Client: The target is a DUF465 domain-containing protein from Phreatobacter.

Target sequence: MAPSDVYHLAELDQMIERLRADLRDISERAASADGNASEERLADMLATQEARLQDLLAKREEILAKAEKGGRDAG

Starting nanobody, numbered sequentially along the chain: QVKLQESGGGLVQPGESLTLSCAVSVRDLSNYQMGWYRQAPGKQREMVASISVLLITIYLDSVKGRFTVSRDNTKNTVKLQMNSLKPEDTAIYYCNALRVTSGGPSNYWGQGTQVTVSS

Modelled complex:
């Protein structure tokens, strides 16, 4: 794995963990708001932050795939 | 109308493992974010783990690495594998089904299953 890829993974992992903490907080709030239509913003927040997390996880996988491919092509 | 039934709780020693299971009476579980919450005496209920419709998992920091949540949408079940149990994990564990599609959040809760880790 190239050094730049290791650095990018560390940054992504920090962002991912922050989003996981945010999603936990939003999910706990949504669980407490059962049946309250005025809390539909929590549904939007949850969907938005989950989409962001999914995007970061996909980017992480892309970096890992490049690192493996680059290592095998180094010959 | 959605019913959740937890099972797998019990009394164990520190360091032992338990698997909690949640059977959900729905036609299609894939539309629900599923979660495990726990409440110890004198404490607020807290989310332990959740697994989204996109299979994204989230854990409480203190259980990360020890607990694993999973779902099987074909069997309408959710499981919580709990390894390396500690006395501080003692609580009633609740399964939660959350639908966030329209009209705001809708939650369904099980009755809970007791997990006791004694020293």
């Amino acid at each position: 794995m190239a050094p730049s890829d290791v650095y990018h993974l560390a940054e992504l992992d920090q962002m991912i963990e922050r989003l996981r903490a945010d999603l936990r907080d939003i999910s706990e709030r949504a669980a407490s708001a059962d049946g309250n239509a005025s809390e539909e913003r929590l549904a939007d927040m949850l969907a938005t932050q989950e989409a962001r997390l999914q995007d970061l996880l996909a980017k992480r996988e892309e970096i890992l795939a490049k690192a493996e491919k680059g290592g095998r092509d180094a010959g | 109308q959605v019913k959740l039934q937890e099972s797998g709780g019990g009394l164990v020693q520190p360091g032992e493992s338990l698997t909690l299971s949640c059977a959900v009476s729905v036609r299609d579980l894939s539309n629900y974010q599923m979660g495990w919450y726990r409440q110890a005496p004198g404490k607020q209920r807290e989310m332990v783990a959740s697994i989204s419709v996109l299979l994204i998992t989230i854990y409480l920091d203190s259980v990360k690495g020890r607990f694993t949540v999973s779902r099987d949408n074909t069997k309408n079940t959710v499981k919580l594998q709990m390894n390396s149990l500690k006395p501080e994990d003692t609580a009633i564990y609740y399964c939660n089904a959350l639908r966030v599609t329209s009209g705001g959040p809708s939650n369904y809760w099980g009755q809970g299953t007791q997990v006791t880790v004694s020293s």

Consultant: All structures and outcomes here come from computed predictions, with no measured affinities behind them.

Client: The first round changes the binder's Q to L at position 33, T to S at 57 and I to T at 58. What happens?

Consultant: The set is predicted to destabilize the complex severely. In the starting design, CDR1's Q33 hydrogen-bonds to target S27, while in CDR2, T57 bonds through its backbone to target R20 and I58 rests against target L23 and R24. Leucine cannot replace glutamine's bond, and threonine offers less nonpolar surface than isoleucine. Either might matter, but the variant has no reliable pose.

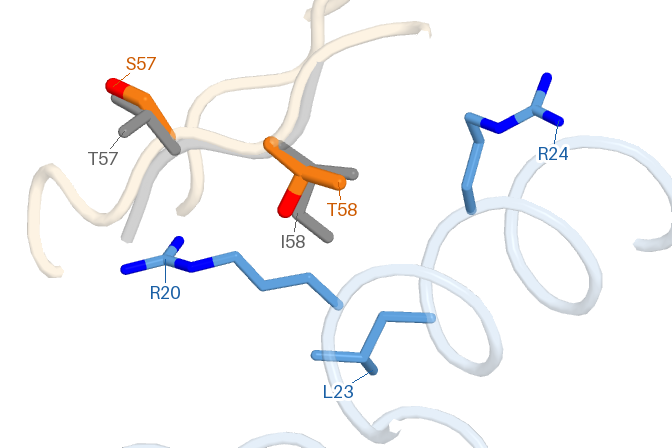
I to T at 58 and T to S at 57 are overlaid on the earlier pose near target R20, L23 and R24, with old side chains gray, new ones orange and target residues blue. Dashes in these pictures mark polar contacts in a single prediction; the text counts only contacts that most of the models share.

Client: What about L to D at position 54, T to A at 57 and G to R at 103?

Consultant: These are predicted to destabilize it. Binder L54 only grazes target Q54, and CDR3's G103 grazes target N36 and A37. Aspartate might be repelled by nearby target E50, though the new pose is too uncertain to tell. The starting design stays.

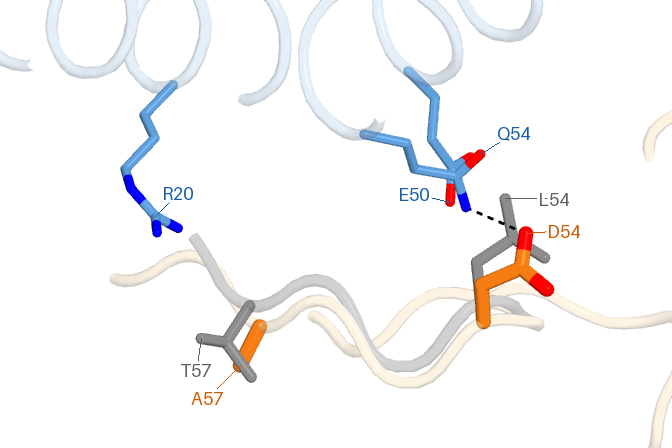
L to D at 54 and T to A at 57 appear with target R20, E50 and Q54.

Client: And G to H at position 104, with S to R at 106?

Consultant: Predicted stability is essentially unchanged, so neither is kept. Both CDR3 positions start at the fringe of the interface. H104 finds no consistent partner, and R106 only brushes target E39. Binder P105 gains contact with target E40 while V100 loses target A43, perhaps an even trade.

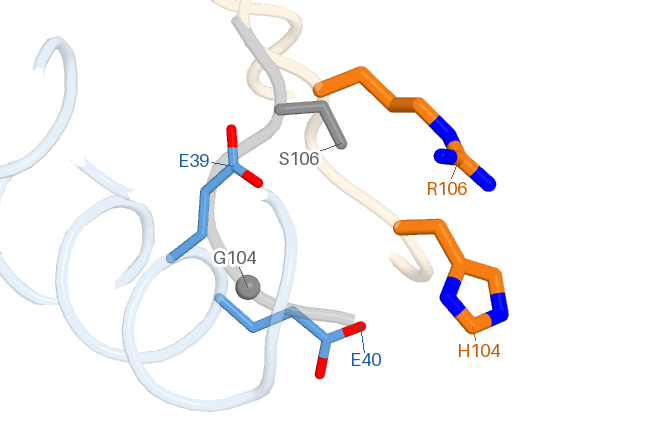
G to H at 104 and S to R at 106 appear near target E39 and E40, with the old binder overlaid on the new pose.

Client: Next is I to H at position 56, P to H at 105 and S to H at 106.

Consultant: This combination is predicted to stabilize the complex and becomes the best design so far. Like isoleucine, H56 lies against target E50, L53 and Q54, but it also reaches L57 and hydrogen-bonds to E50. H105 keeps proline's packing on target A30 and E39, and trades a backbone bond with G35 for a bond to A30's backbone. H106 has no lasting contact. Histidine's ability to both pack and bond may explain the gain.

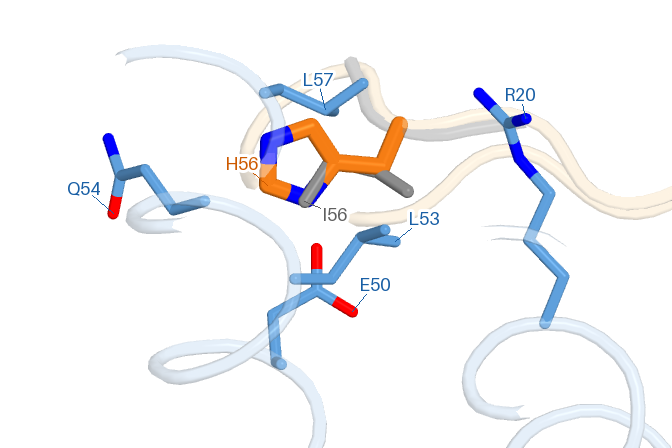
I to H at 56 is shown with target R20, E50, L53, Q54 and L57.

Client: How do S to V at position 52, L to I at 54 and N to L at 107 fare?

Consultant: A large destabilization is predicted, with no trustworthy pose. Binder S52 hydrogen-bonds to target E50, L54 packs against it, and CDR3's N107 bonds to target A31's backbone. Valine and leucine side chains cannot make those bonds, a plausible cost.

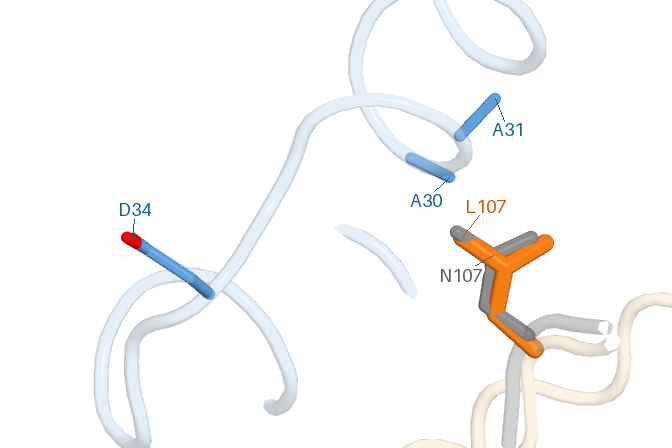
N to L at 107 is drawn beside target A30, A31 and D34.

Client: Then H to I at position 56, H to S at 105 and N to T at 107?

Consultant: They are predicted to destabilize the complex. I56 gives up the bond to target E50 and the contact with L57. S105 loses the bond to target A30, and T107 still touches target A31 but no longer bonds to it. The lost hydrogen bonds may add up.

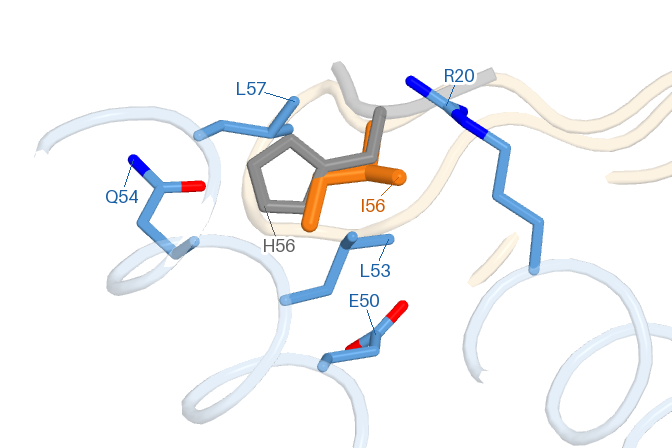
H to I at 56 appears among target R20, E50, L53, Q54 and L57.

Client: What of S to V at position 52, H to I at 56 and N to K at 96?

Consultant: Destabilization is predicted here too, and the binder sits differently. V52 packs against target L46 and E50, and I56 shifts to L46, so both hydrogen bonds to E50 vanish. In CDR3, lysine loses N96's faint contact with target A31. Leaving that glutamate without these partners may be the problem.

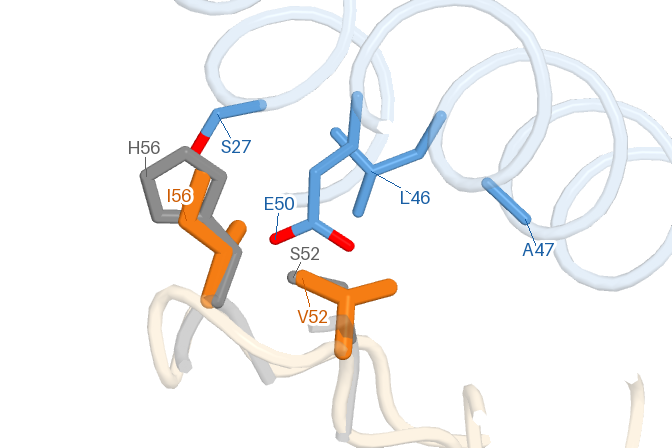
H to I at 56 and S to V at 52 appear with target S27, L46, A47 and E50, the old binder overlaid on the new pose.

Client: And H to I at position 56, H to A at 105 and H to S at 106?

Consultant: Removing these histidines is predicted to destabilize the complex. I56 retains only target L53, and little A105 merely skims target E39. Position 106 lacks a stable contact either way, so the other two look more responsible.

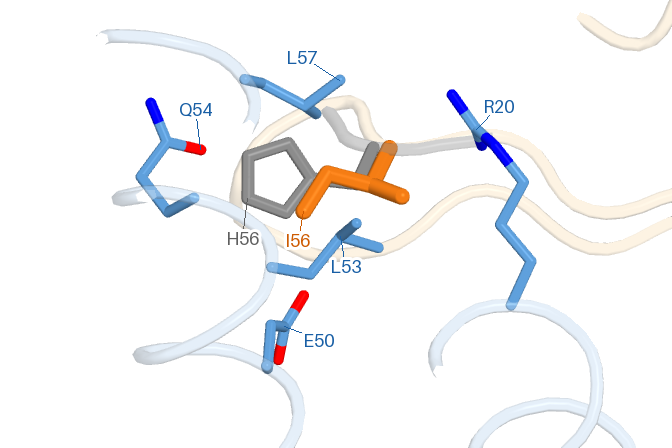
H to I at 56 is pictured with target R20, E50, L53, Q54 and L57.

Client: Now Q to S at position 33, V to F at 100 and S to W at 102.

Consultant: The prediction is strong destabilization, without a dependable pose. Binder V100 fits against target L42, A43 and L46, and S102 lies at the edge of target E39, E40 and A43. Two large rings might crowd that helix, while serine at 33 may fall short of target S27.

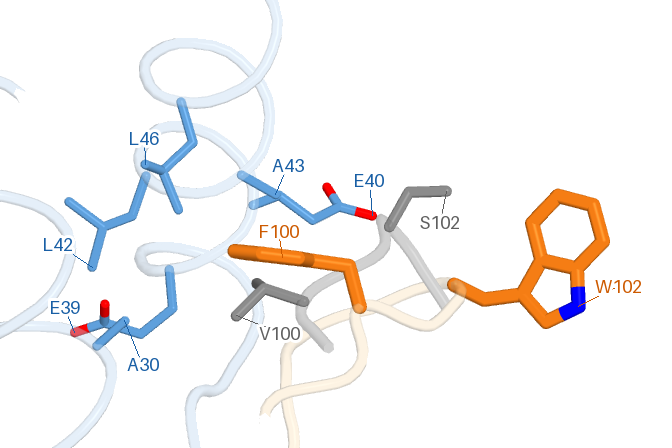
V to F at 100 and S to W at 102 are shown with target A30, E39, E40, L42, A43 and L46.

Client: What follows from I to M at position 58, G to P at 104 and N to Y at 107?

Consultant: They are predicted to destabilize the complex greatly, and the pose is unresolved. Methionine replaces a branched side chain resting on target R20, L23 and R24. Proline restricts the loop near target E39, and tyrosine replaces the small amide bonded to target A31. Any could contribute.

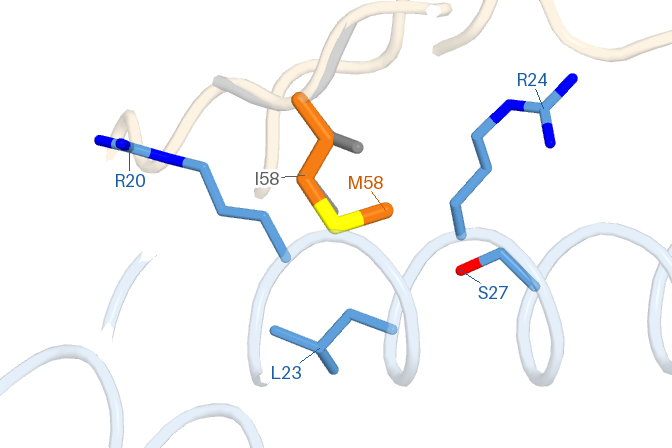
I to M at 58 is overlaid on the earlier pose near target R20, L23, R24 and S27.

Client: How about H to I at position 56, I to V at 58 and H to S at 105?

Consultant: Again the predicted destabilization is large, with no convincing pose. The substitutions remove the histidines bonded to target E50 and A30 and shorten the side chain against target L23, possibly loosening several footholds at once.

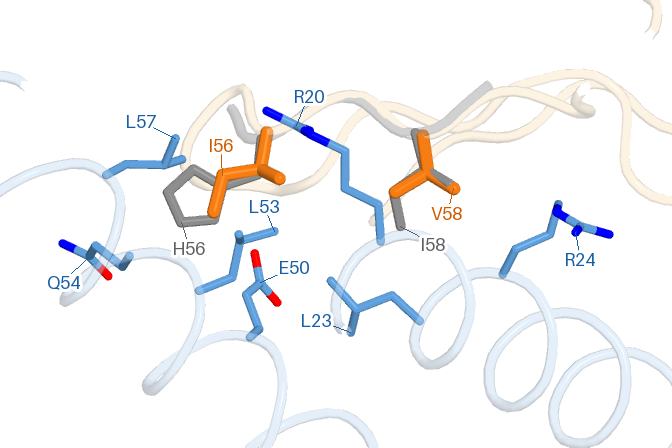
H to I at 56 and I to V at 58 appear with target R20, L23, R24, E50, L53, Q54 and L57.

Client: And H to I at position 56, with L to F at 98?

Consultant: The pair is predicted to stabilize the complex, making it the best design so far. In CDR3, L98 touches only target A30, whereas F98 spreads across A30, E39, L42, A43 and L46, bridging two helical stretches. I56 still packs on target E50 and L53 but loses the hydrogen bond. The ring filling a largely nonpolar patch is the likelier benefit, although it is never tested alone.

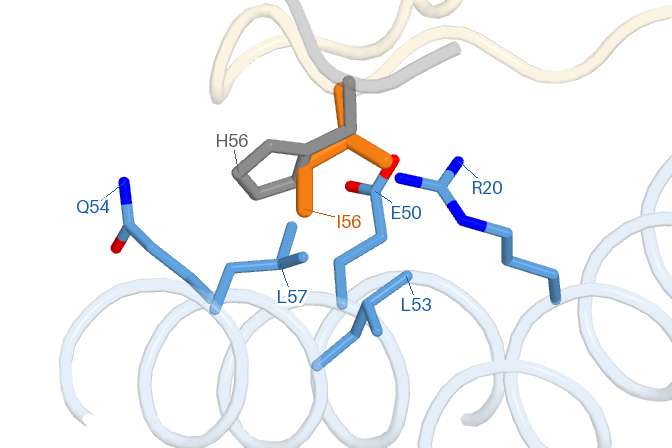
H to I at 56 is displayed with target R20, E50, L53, Q54 and L57.

Client: Next come L to N at position 54, I to W at 58 and H to R at 106.

Consultant: The complex is predicted to be about as stable as before, so these are dropped. N54 keeps leucine's contacts with target E50 and Q54. W58 loses target L23 but bonds to R20's backbone. H106 by now bonds to target E39 and E40, whereas arginine only packs there, despite its complementary charge. Gains and losses may cancel.

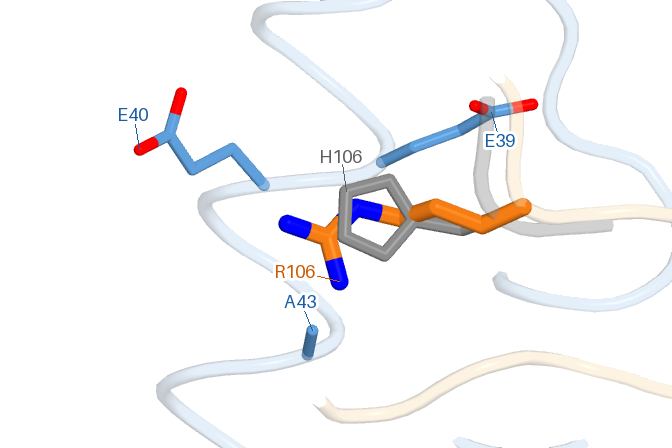
H to R at 106 is shown beside target E39, E40 and A43.

Client: What about S to Y at position 52, I to S at 56 and Y to L at 59?

Consultant: These are predicted to stabilize the complex and are carried forward. Y52 gives up serine's bond to target E50, but spans L23 and E50 and bonds to S27, which binder Q33 releases. S56 trades packing on target L53 for bonds to E50 and Q54, and the backbones of binder V53 and L54 also bond to E50. L59 keeps tyrosine's backbone bond to target R24. CDR2 appears to cradle the glutamate, though no substitution can be credited alone.

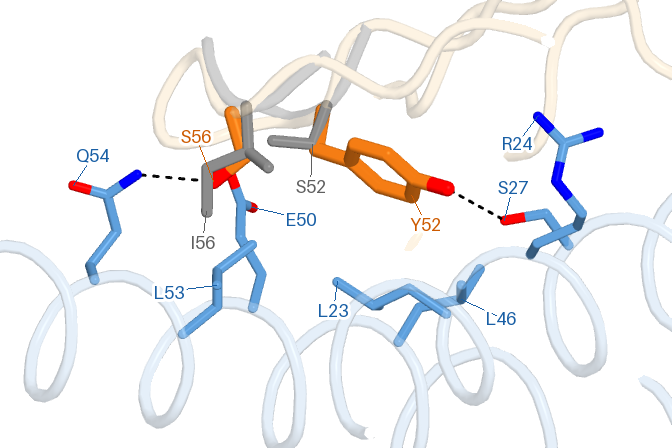
I to S at 56 and S to Y at 52 appear with target L23, R24, S27, L46, E50, L53 and Q54.

Client: Then S to W at position 50, L to R at 54 and H to K at 106?

Consultant: Predicted stability falls sharply. CDR2's W50 presses on target S27, which serine hardly reaches, and framework Y37 loses its bond there. R54 keeps the backbone bond to target E50 but loses A51. K106 abandons histidine's bonds to target E39 and E40, suggesting that positive charge is no substitute for fit.

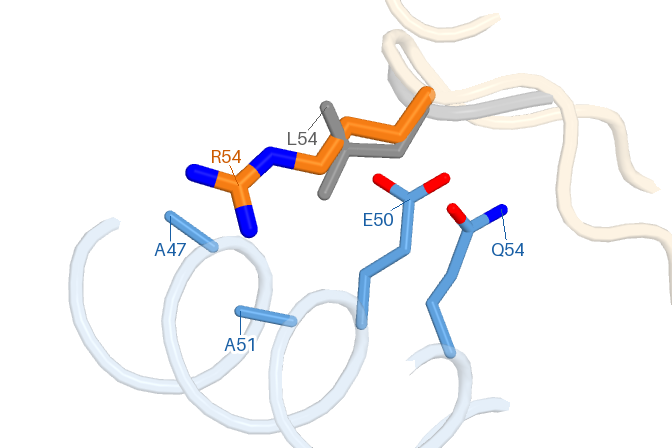
L to R at 54 is drawn with target A47, E50, A51 and Q54.

Client: And V to M at position 53, L to F at 54 and N to F at 107?

Consultant: This set is predicted to destabilize the complex heavily. M53 and F54 retain their backbone bonds to target E50, and M53 adds contact with L46. N107, however, bonds to the backbones of target A30, A31 and A33, where phenylalanine can only pack. Framework W109 loses its bond to A31 too, so this polar network is a likely cause.

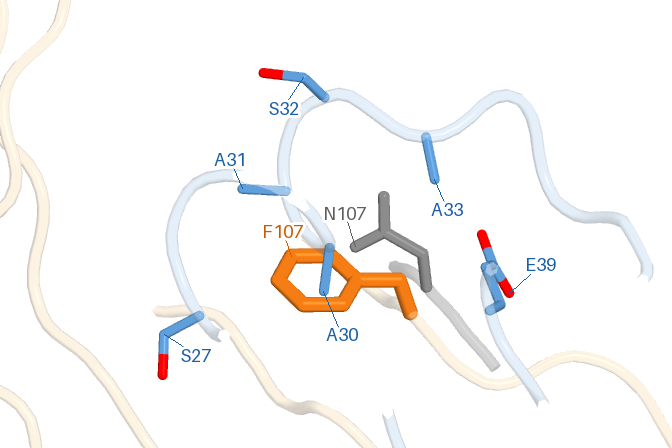
N to F at 107 appears with target S27, A30, A31, S32, A33 and E39.

Client: What do L to K at position 54, I to V at 58 and N to S at 107 do?

Consultant: They bring a large predicted destabilization. K54 loses target A51, while V58 keeps isoleucine's partners. S107 bonds only to target A31, probably being too short to replace asparagine's amide. Binder M47 and T57 also lose backbone bonds to target R24 and R20.

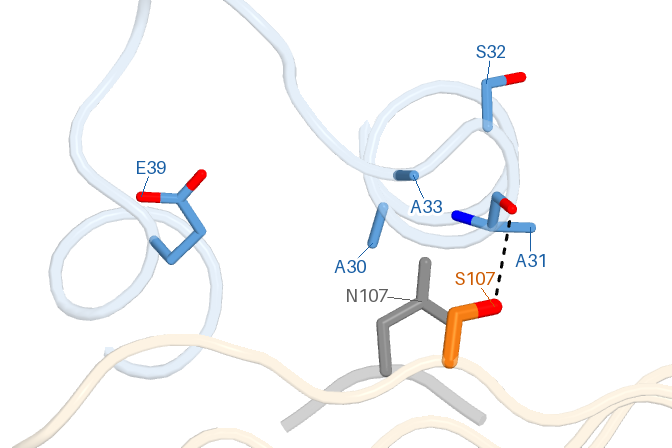
N to S at 107 is shown with target A30, A31, S32, A33 and E39.

Client: Which design comes out best overall, and what does this target want?

Consultant: The one from round 14, which differs from the start by Y52, S56, L59, F98, H105 and H106. Its complex is predicted to be far more stable, with moderate confidence in the interface.

Final sequence: QVKLQESGGGLVQPGESLTLSCAVSVRDLSNYQMGWYRQAPGKQREMVASIYVLLSTILLDSVKGRFTVSRDNTKNTVKLQMNSLKPEDTAIYYCNAFRVTSGGHHNYWGQGTQVTVSS

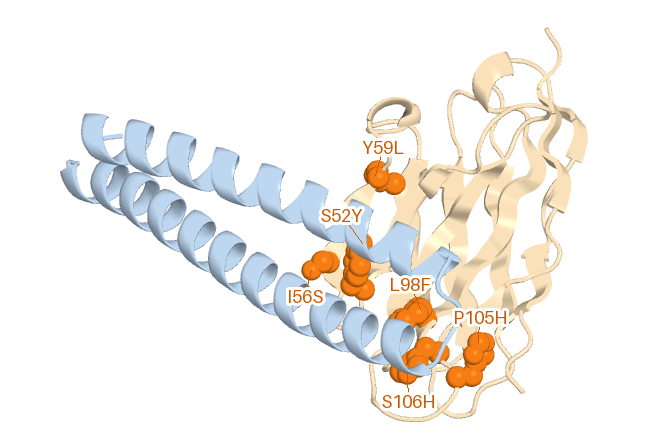
The whole final complex shows the target in pale blue and the binder in pale orange, with side chains that differ from the start as orange spheres.

Consultant: The predictions favor a CDR2 that surrounds target E50 with backbone bonds from positions 53 to 56, with a small hydroxyl at 56 and a tyrosine at 52 reaching target L23 and S27. Position 58 suits a substantial nonpolar side chain against target R20 and R24. In CDR3, they favor an aromatic ring at 98 on the patch around target A30, L42 and L46, histidine at 106 beside target E39 and E40, and asparagine at 107 bonding to the backbone around target A31. Framework Y37, R45, M47 and W109 support the stretch from target R24 to S32.

They argue against replacing N107, shrinking I58, putting charge at 54 or adding bulky rings at 50, 100 and 102. Those substitutions all come in groups, so each warning is an inference.